A minibinder against an ImmA/IrrE family metallo-endopeptidase

The surface covered by the binder was a set of strands and loops on an ImmA/IrrE family metallo-endopeptidase, with exposed hydrophobic side chains flanked by lysines. The binder, 86 residues long, met it with its second and third helices and a long C-terminal tail. Every structure and binding effect described here was computed, however plausible it sounds, and none was measured.

The target sequence, possibly one domain of the protein, was: MYNSLAAVCEDMQSNGISVVECELKSNPSLCMEKGRIVGYDRRKFENEAECCTALIHEDGHFESGAFYKPFSVYQVKQQAENKAWRSAFRKRIPWCELKGEILKGFSVWEIAEHFNVTAQCIWDAYLYYRDVCGVCMQEDT

The starting binder was: MRRVRSPEQLRRALDEIRRGGGPRSPEDVIDELIDAADDTIADLVERGVSNPEIADVLQAFDDAVHDYLEEHGFDPDDDDFDIRRR

Folding the sequences together gives this model.
């Protein structure tokens, strides 16, 4: 398992981010920029992979510095979310590791299990690398 | 409310922001709630306050935003008011 939930939490804490389990009414997780905190409601995730996906995403906001307010216009929110996810992909699903799993012939669900994230997260990371980064599937010989 | 030091003090401060007099846009009120909570959290973390107390602050903030949106005719669960990345 490449990103255990405990390892993700420990890494975030080592970077000065408080990761706190709490009860939330509407949101499964939230982060606050100045306080450098992530709150998450474990009850709102079906499994560890969903929770881990949420935490790497919140960490992506801190790594990229891309935050927004509830009433920000859509384009601002979308840009911040893109930056956060791309940062999360590069840090937690690096292309060299993802490429290796793909070349071994694993399914998206087997790859998701390896990285401890959702299958959708793996698919989105692959599209990012293919379509934005222009990565190559050629093996070194 | 720069010196809020506890979950109870924050809850009172958030209540004052929600019920404040004078004309204010929903954006301004939500921004005030965010600033109050974020300043409180930053201070508590700096002072080494325990995770259960920090969780109480986050819950007070989440409650205040939810209640404000609901009281003013918004849907707190609407994706347009997603507060997850503040």

Each mutant was made from the best design so far, the baseline, and compared with it. Edits were always in the binder.

For Asp38Tyr + Asp62Trp, the predicted binding outlook was strongly negative. Asp38, in the second helix, had hydrogen-bonded to the backbone of target Lys34 and Gly35, and Asp62, in the third, to that of target Lys25. The mutant could not be placed reliably on the target. Bulky rings probably fitted poorly where a short carboxylate had met the backbone, though either edit could have been responsible.

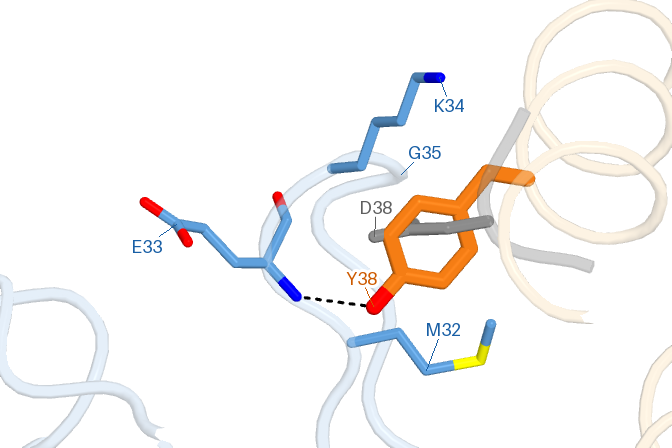
Asp38Tyr beside target Met32, Lys34 and Gly35, with the old side chain gray, the new one orange and target residues blue. These views use one predicted model apiece and draw its polar contacts as dashes; a bond that most other predictions lack is treated as absent in the text.

Scoring Ile30Val + Arg84Ser suggested essentially unchanged binding. In the second helix, the smaller valine still reached target Pro70 and Phe71. In the tail, serine gave up contact with target Ser29 but kept the backbone hydrogen bond to target Cys31, which needs no long side chain.

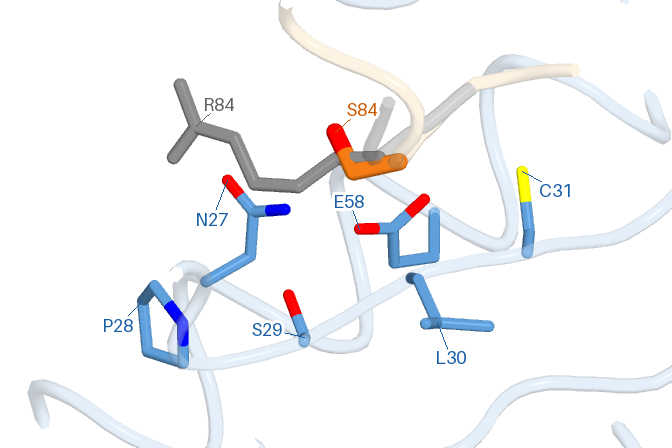
Arg84Ser near target Asn27, Ser29, Leu30 and Cys31.

Predicted binding of Val45Arg + Asp80Leu + Arg85Gly was on a par with the baseline. Arg45, in the second helix, reached the backbone of target Gly16, Gly35 and Arg36, which valine could not bond to. Leu80 kept the tail's backbone bond to target Lys77. Gly85 lost all of the arginine's steady contacts, including salt bridges to target Glu58 and Glu81. Gains and losses may have cancelled, or those bridges may have been worth little.

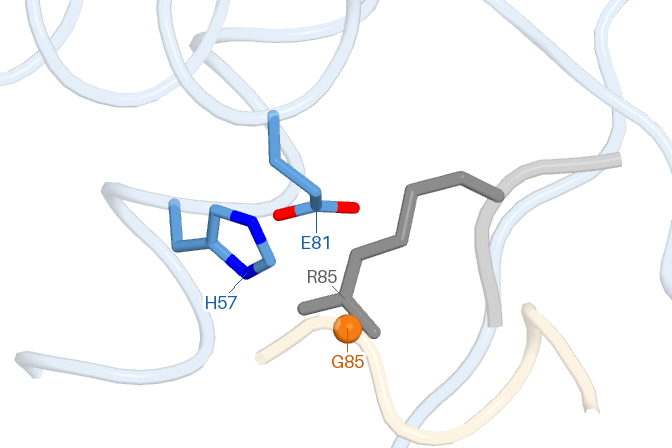
Arg85Gly near target His57 and Glu81, with the old binder laid onto the new pose.

Modeling suggested that, with Asp80Leu + Arg84Ser, the binder retained its affinity. Position 80 again bonded to target Lys77 through its backbone, so the aspartate's charge seemed dispensable. Ser84 stayed against target Leu30 and bonded to the backbone of target Ser29, while the arginine's contacts with target Asn27 and Cys31 fell away.

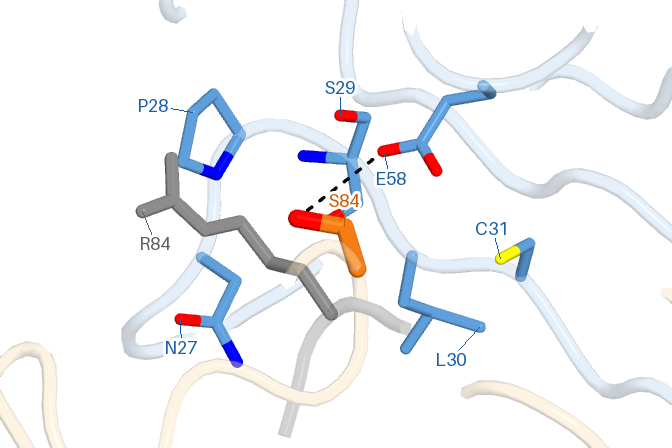
Arg84Ser among target Asn27, Ser29, Leu30 and Cys31.

When the binder was modified through Ala60Val + Asp80Leu, its computed affinity held steady. Position 60, in the third helix, had no lasting contact with the target as either residue, so the extra hydrophobic bulk had nothing there to cover. Leu80 preserved the backbone bond to target Lys77.

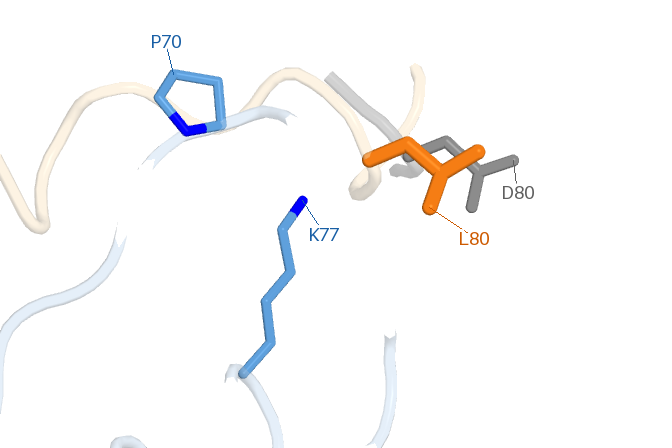
Asp80Leu beside target Pro70 and Lys77.

With Ile30Val + Pro76Ala, predicted affinity stayed about where it was. Valine once more covered target Pro70 and Phe71, suggesting that this nonpolar spot could spare a methyl group. Position 76, in the tail, only grazed target Ser26 before and after.

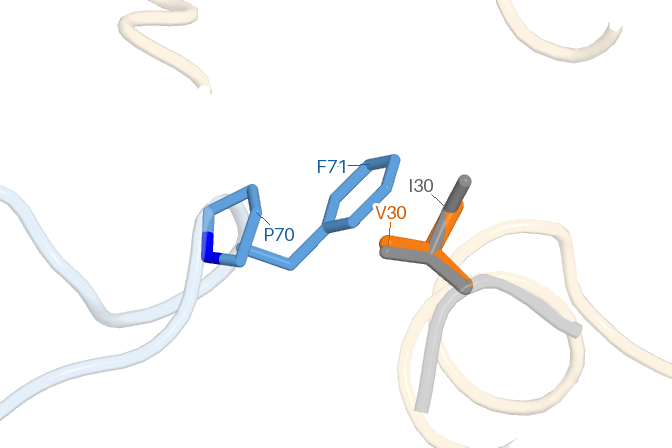
Ile30Val against target Pro70 and Phe71.

For Ile41Asn + Phe81Ile, the predicted outlook was neutral. In the second helix, asparagine lost the contact with target Gly35 but still lay against target Ile37, which binder Val45 now also touched, perhaps compensating. In the tail, isoleucine took over from phenylalanine against target Phe71, so a ring did not appear essential there.

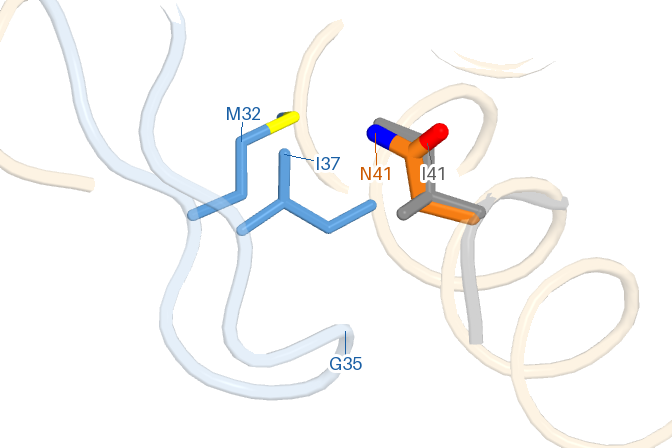
Ile41Asn near target Met32, Gly35 and Ile37.

Scoring Pro26Trp + Ala42Asn suggested poorer binding. Both sites lay in the second helix. Tryptophan touched target Phe71 as proline had, and asparagine rested on target Lys34, which alanine had only brushed. However, binder Ile30 lost target Pro70, and binder Ile41 lost target Gly35. The larger side chains may have nudged the helix out of place. The starting design remained the baseline.

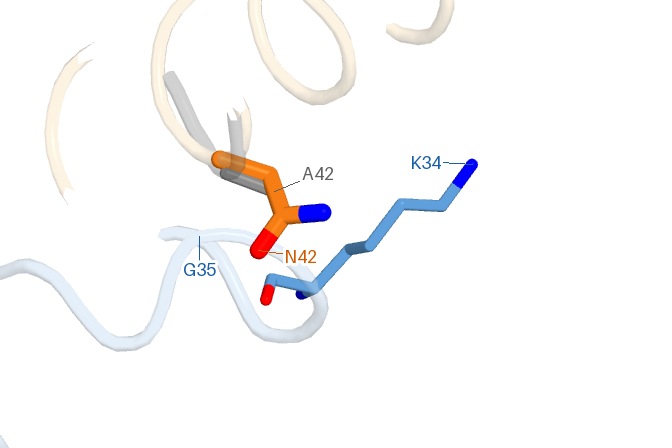
Ala42Asn beside target Lys34 and Gly35.

Predicted binding of Glu27Ser + Val45Arg + Arg84Ser roughly matched the baseline. Ser27, in the second helix, still touched target Phe71, and Ser84 kept the backbone bond to target Cys31. Arg45 again bonded to the backbone of target Gly16, Gly35 and Arg36, while binder Asp31 lost its salt bridge to target Lys69. For a second time, the arginine's added bonds came with no net gain.

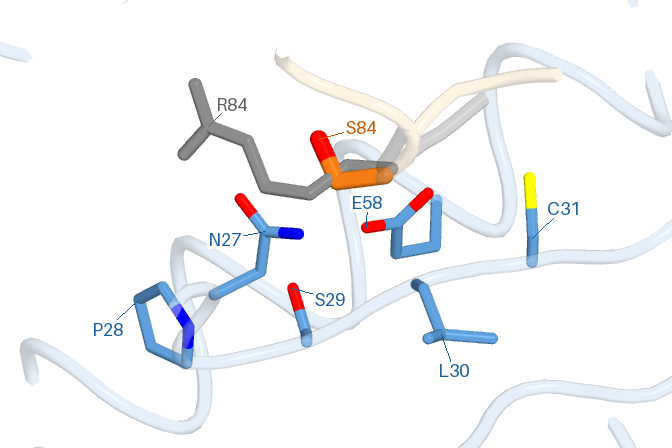
Arg84Ser next to target Asn27, Ser29, Leu30 and Cys31.

Modeling suggested that, with His66Tyr + Arg86Asn, the binder gained affinity. His66, in the third helix, had leaned on target Lys25 and hydrogen-bonded to target Ser26. Tyrosine gave up that bond and lay against both residues. At the tail's tip, asparagine kept the backbone bond to target Cys31 but lost the one to target Glu33. Elsewhere, binder Leu58 reached target Met32 and binder Leu69 reached target Phe71. Broader packing may explain the gain, though neither edit was tested alone. Both were carried into the new baseline.

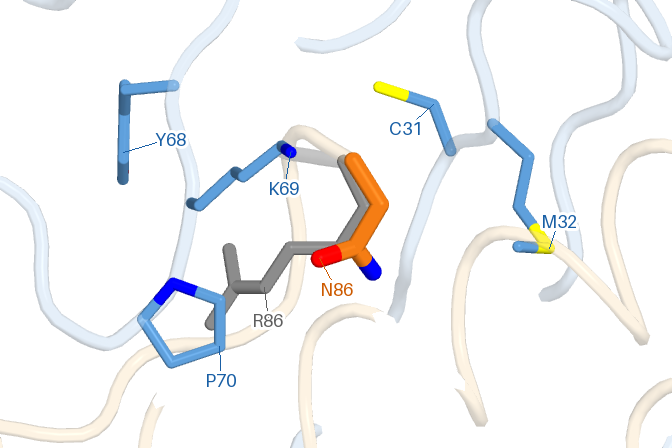
Arg86Asn near target Cys31, Met32, Tyr68 and Pro70.

When the tail was modified through Phe74Tyr + Asp82Ser + Arg85Tyr, computed affinity held steady. Tyr74 met target Phe71 as phenylalanine had, and position 82 remained at the fringe. Tyr85 only skimmed the target, giving up the salt bridges to target Glu58 and Glu81 and the hydrogen bonds to target His57, His61 and Tyr68. That elaborate network again seemed to contribute little overall.

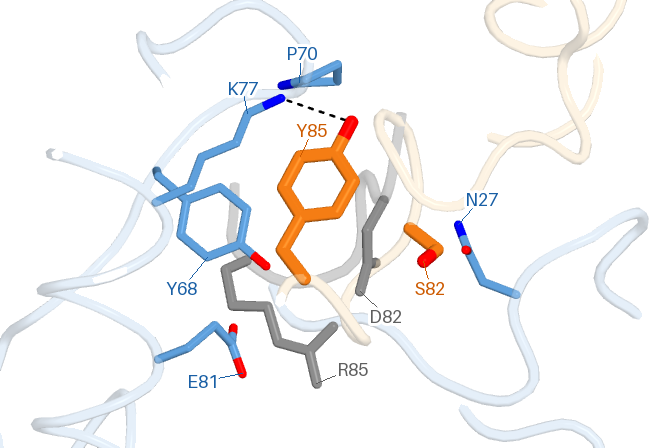
Arg85Tyr and Asp82Ser near target Tyr68, Pro70 and Glu81, with the old binder laid onto the new pose.

With Ile34Leu + Tyr66Arg, predicted affinity fell sharply. In the second helix, leucine touched target Met32 instead of target Pro70. Arg66 hydrogen-bonded to target Ser26 but brought a positive charge next to target Lys25, whose salt bridge shifted from binder Asp67 to Asp63. Binder Leu69 and Phe74 also came away from target Phe71. Charge repulsion, disturbed hydrophobic packing or both could have caused the loss.

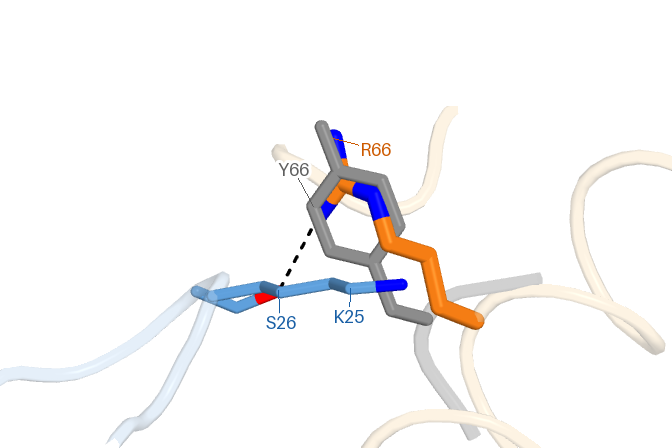
Tyr66Arg beside target Lys25 and Ser26.

For Ala42Ser + Phe74Tyr + Arg85Lys, the predicted outlook was neutral. Ser42 stayed at the edge of target Lys34 and Gly35, and Tyr74 stayed on target Phe71. Lys85 kept the salt bridge to target Glu58 and the backbone bond to target Tyr68, but not the bridge to target Glu81. Position 85 had now accepted very different side chains.

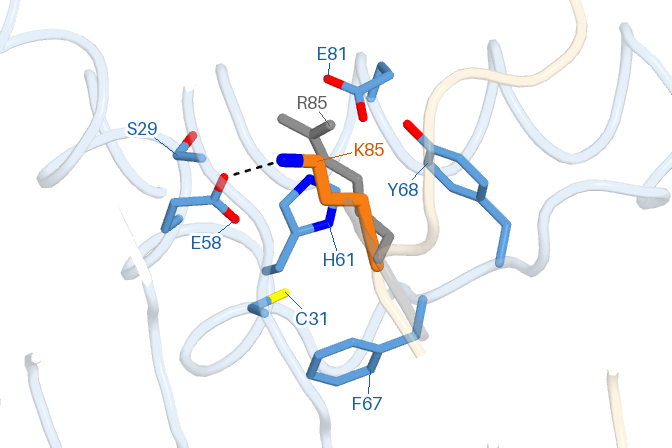
Arg85Lys among target Cys31, Glu58, His61 and Tyr68.

Scoring Leu58Lys + Tyr66Phe suggested much poorer binding, and no dependable model of the complex emerged. Leu58, in the third helix, had nestled against target Cys22, Met32 and Ile37, while Tyr66 had covered target Lys25 and Ser26. Burying a charged lysine in that hydrophobic patch seemed a likelier cause than removing a hydroxyl from the ring, although the edits were not separated.

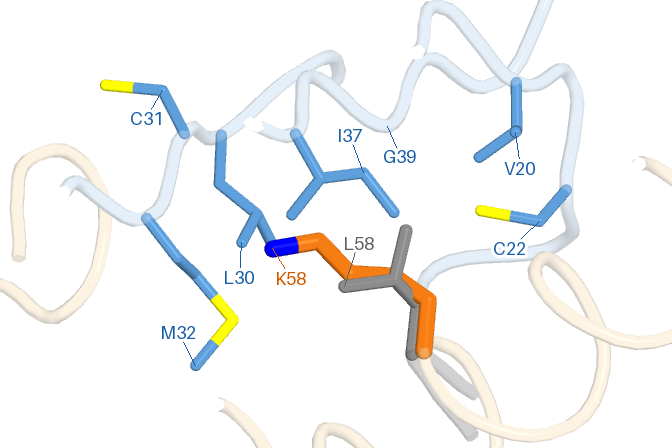
Leu58Lys facing target Cys22, Met32 and Ile37.

Predicted binding of Ile54Leu + Ile83Trp + Arg85Gly showed a gain over the baseline. In the third helix, leucine touched target Val20 as well as target Ile37. In the tail, tryptophan replaced isoleucine on target Pro70, and aromatic rings often pack well against proline. Gly85 shed the arginine's salt bridges but held target Tyr68 through backbone hydrogen bonds. Better nonpolar fit and a more pliable tail may both have helped, but no single edit could be credited. All three were carried into the new baseline.

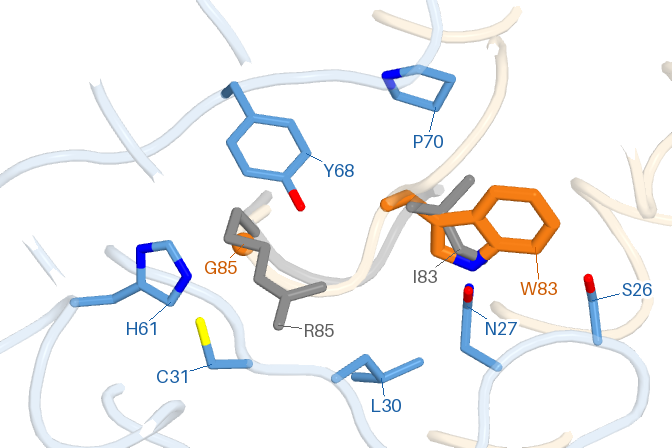
Arg85Gly and Ile83Trp near target Cys31, His61, Tyr68 and Pro70.

Modeling suggested that, with Asn51Glu + Asp62Ser + Asp80Leu, the binder lost affinity. Ser62 no longer bonded to the backbone of target Lys25 and only brushed target Leu24. Glu51, in the third helix, moved onto target Val20, a poor partner for a charge, and binder Leu54 lost that contact. Leu80 kept its backbone bond and had been tolerated earlier, so suspicion fell on the two helix edits.

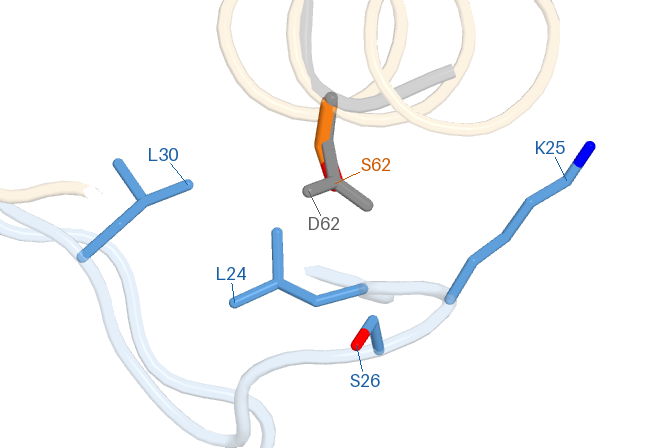
Asp62Ser near target Leu24, Lys25 and Ser26.

When the binder was modified through Asp62Ser + Asp80Leu + Asp82Gly, its computed affinity fell. Ser62 again loosened the hold on target Leu24 and Lys25, while Leu80 still bonded to target Lys77. Gly82 gave up a hydrogen bond that the aspartate made to target Tyr68 in this baseline. Either lost bond could have mattered.

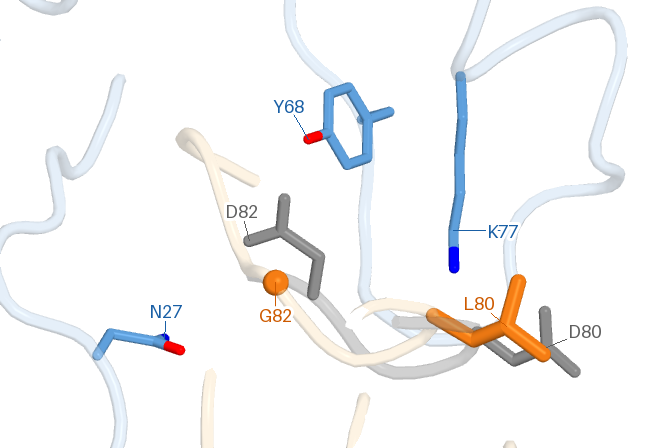
Asp82Gly and Asp80Leu near target Asn27, Tyr68 and Lys77.

With Gln59Thr + Asp78Glu + Arg84Ser, predicted affinity dropped. In the third helix, the shorter threonine kept the bond to the backbone of target Glu23 but lost the packing against target Cys22 and Glu23. Position 78 stayed clear of the target, though neighboring binder Asp77 lost its bond to target Ser26. Ser84 kept its backbone bond but left target Asn27. Because Arg84Ser had been tolerated in the starting design, the lost packing at position 59 was a plausible, unproven cause.

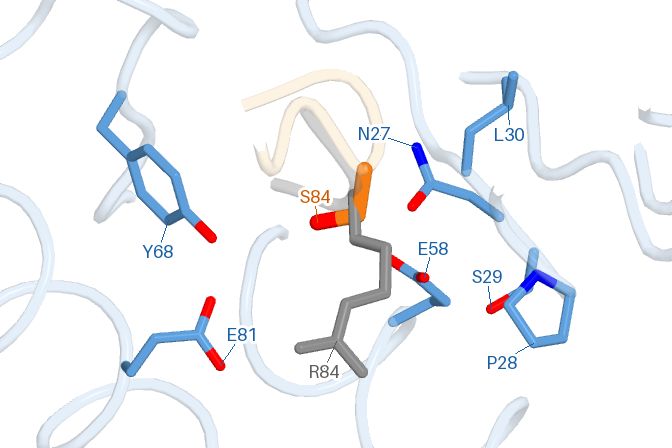
Arg84Ser near target Asn27, Ser29 and Leu30.

For Pro26Val + Asp62Ser + Asp63Ala, the predicted outlook was negative. Val26 still touched target Phe71, and this time Ser62 kept the aspartate's contacts with target Leu24 and Lys25. Ala63, however, could not form the salt bridge to that lysine, and binder Gln59 let go of target Cys22 and Glu23. Every mutant with Asp62Ser had fared worse, even with its bond intact, which hinted that the negative charge itself mattered, though the edit was never tested alone.

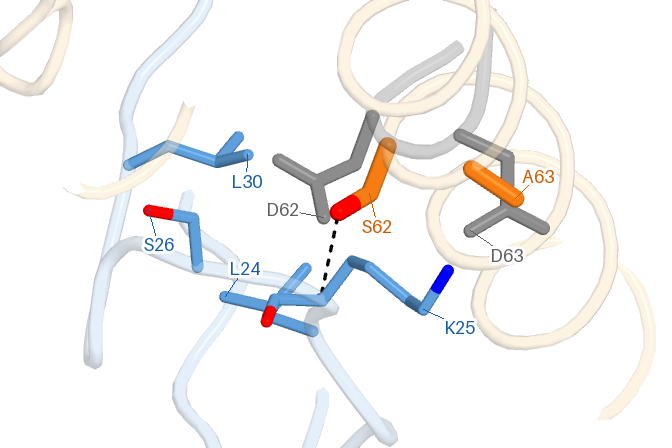
Asp62Ser and Asp63Ala beside target Leu24, Lys25 and Ser26.

The best design overall therefore carried Ile54Leu + His66Tyr + Ile83Trp + Arg85Gly + Arg86Asn. It was predicted to bind far better than the starting design, with a confidently modeled interface.

Its sequence was: MRRVRSPEQLRRALDEIRRGGGPRSPEDVIDELIDAADDTIADLVERGVSNPELADVLQAFDDAVYDYLEEHGFDPDDDDFDWRGN

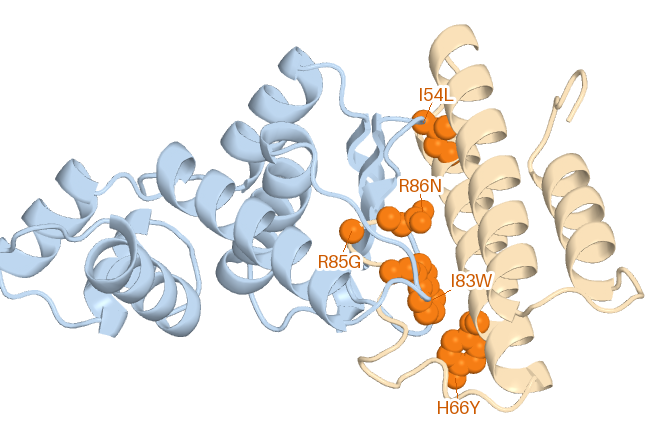
The whole final complex, with the target pale blue, the binder pale orange and the side chains that differ from the start as orange spheres.

Taken together, the predictions favored hydrophobic cover for two patches. Binder Ile41, Leu54, Leu58 and Phe61 lay over target Val20, Cys22, Met32 and Ile37, while binder Ile30, Ile34, Leu69, Phe74, Phe81 and Trp83 gathered around target Pro70 and Phe71. Around these, they favored short acids facing the target's lysine-bearing loops: binder Asp38 and Asp39 at Lys34, and binder Asp62, Asp63 and Asp67 at Lys25, with Gln59 and an aromatic Tyr66 alongside. The tail attached largely through its backbone, and side chains at binder positions 80, 84 and 85 could often be exchanged without predicted cost.

Because edits always came in groups, the cautions were inferences too. The predictions argued against a charge at binder position 58, bulky rings at 38 and 62, and stripping acids from around target Lys25 or placing an arginine beside it. Mutants that altered binder Pro26 or Ile34, or shortened Gln59, also fared worse. What they favored was close nonpolar fit, bordered by acids that met the target's backbone and lysines.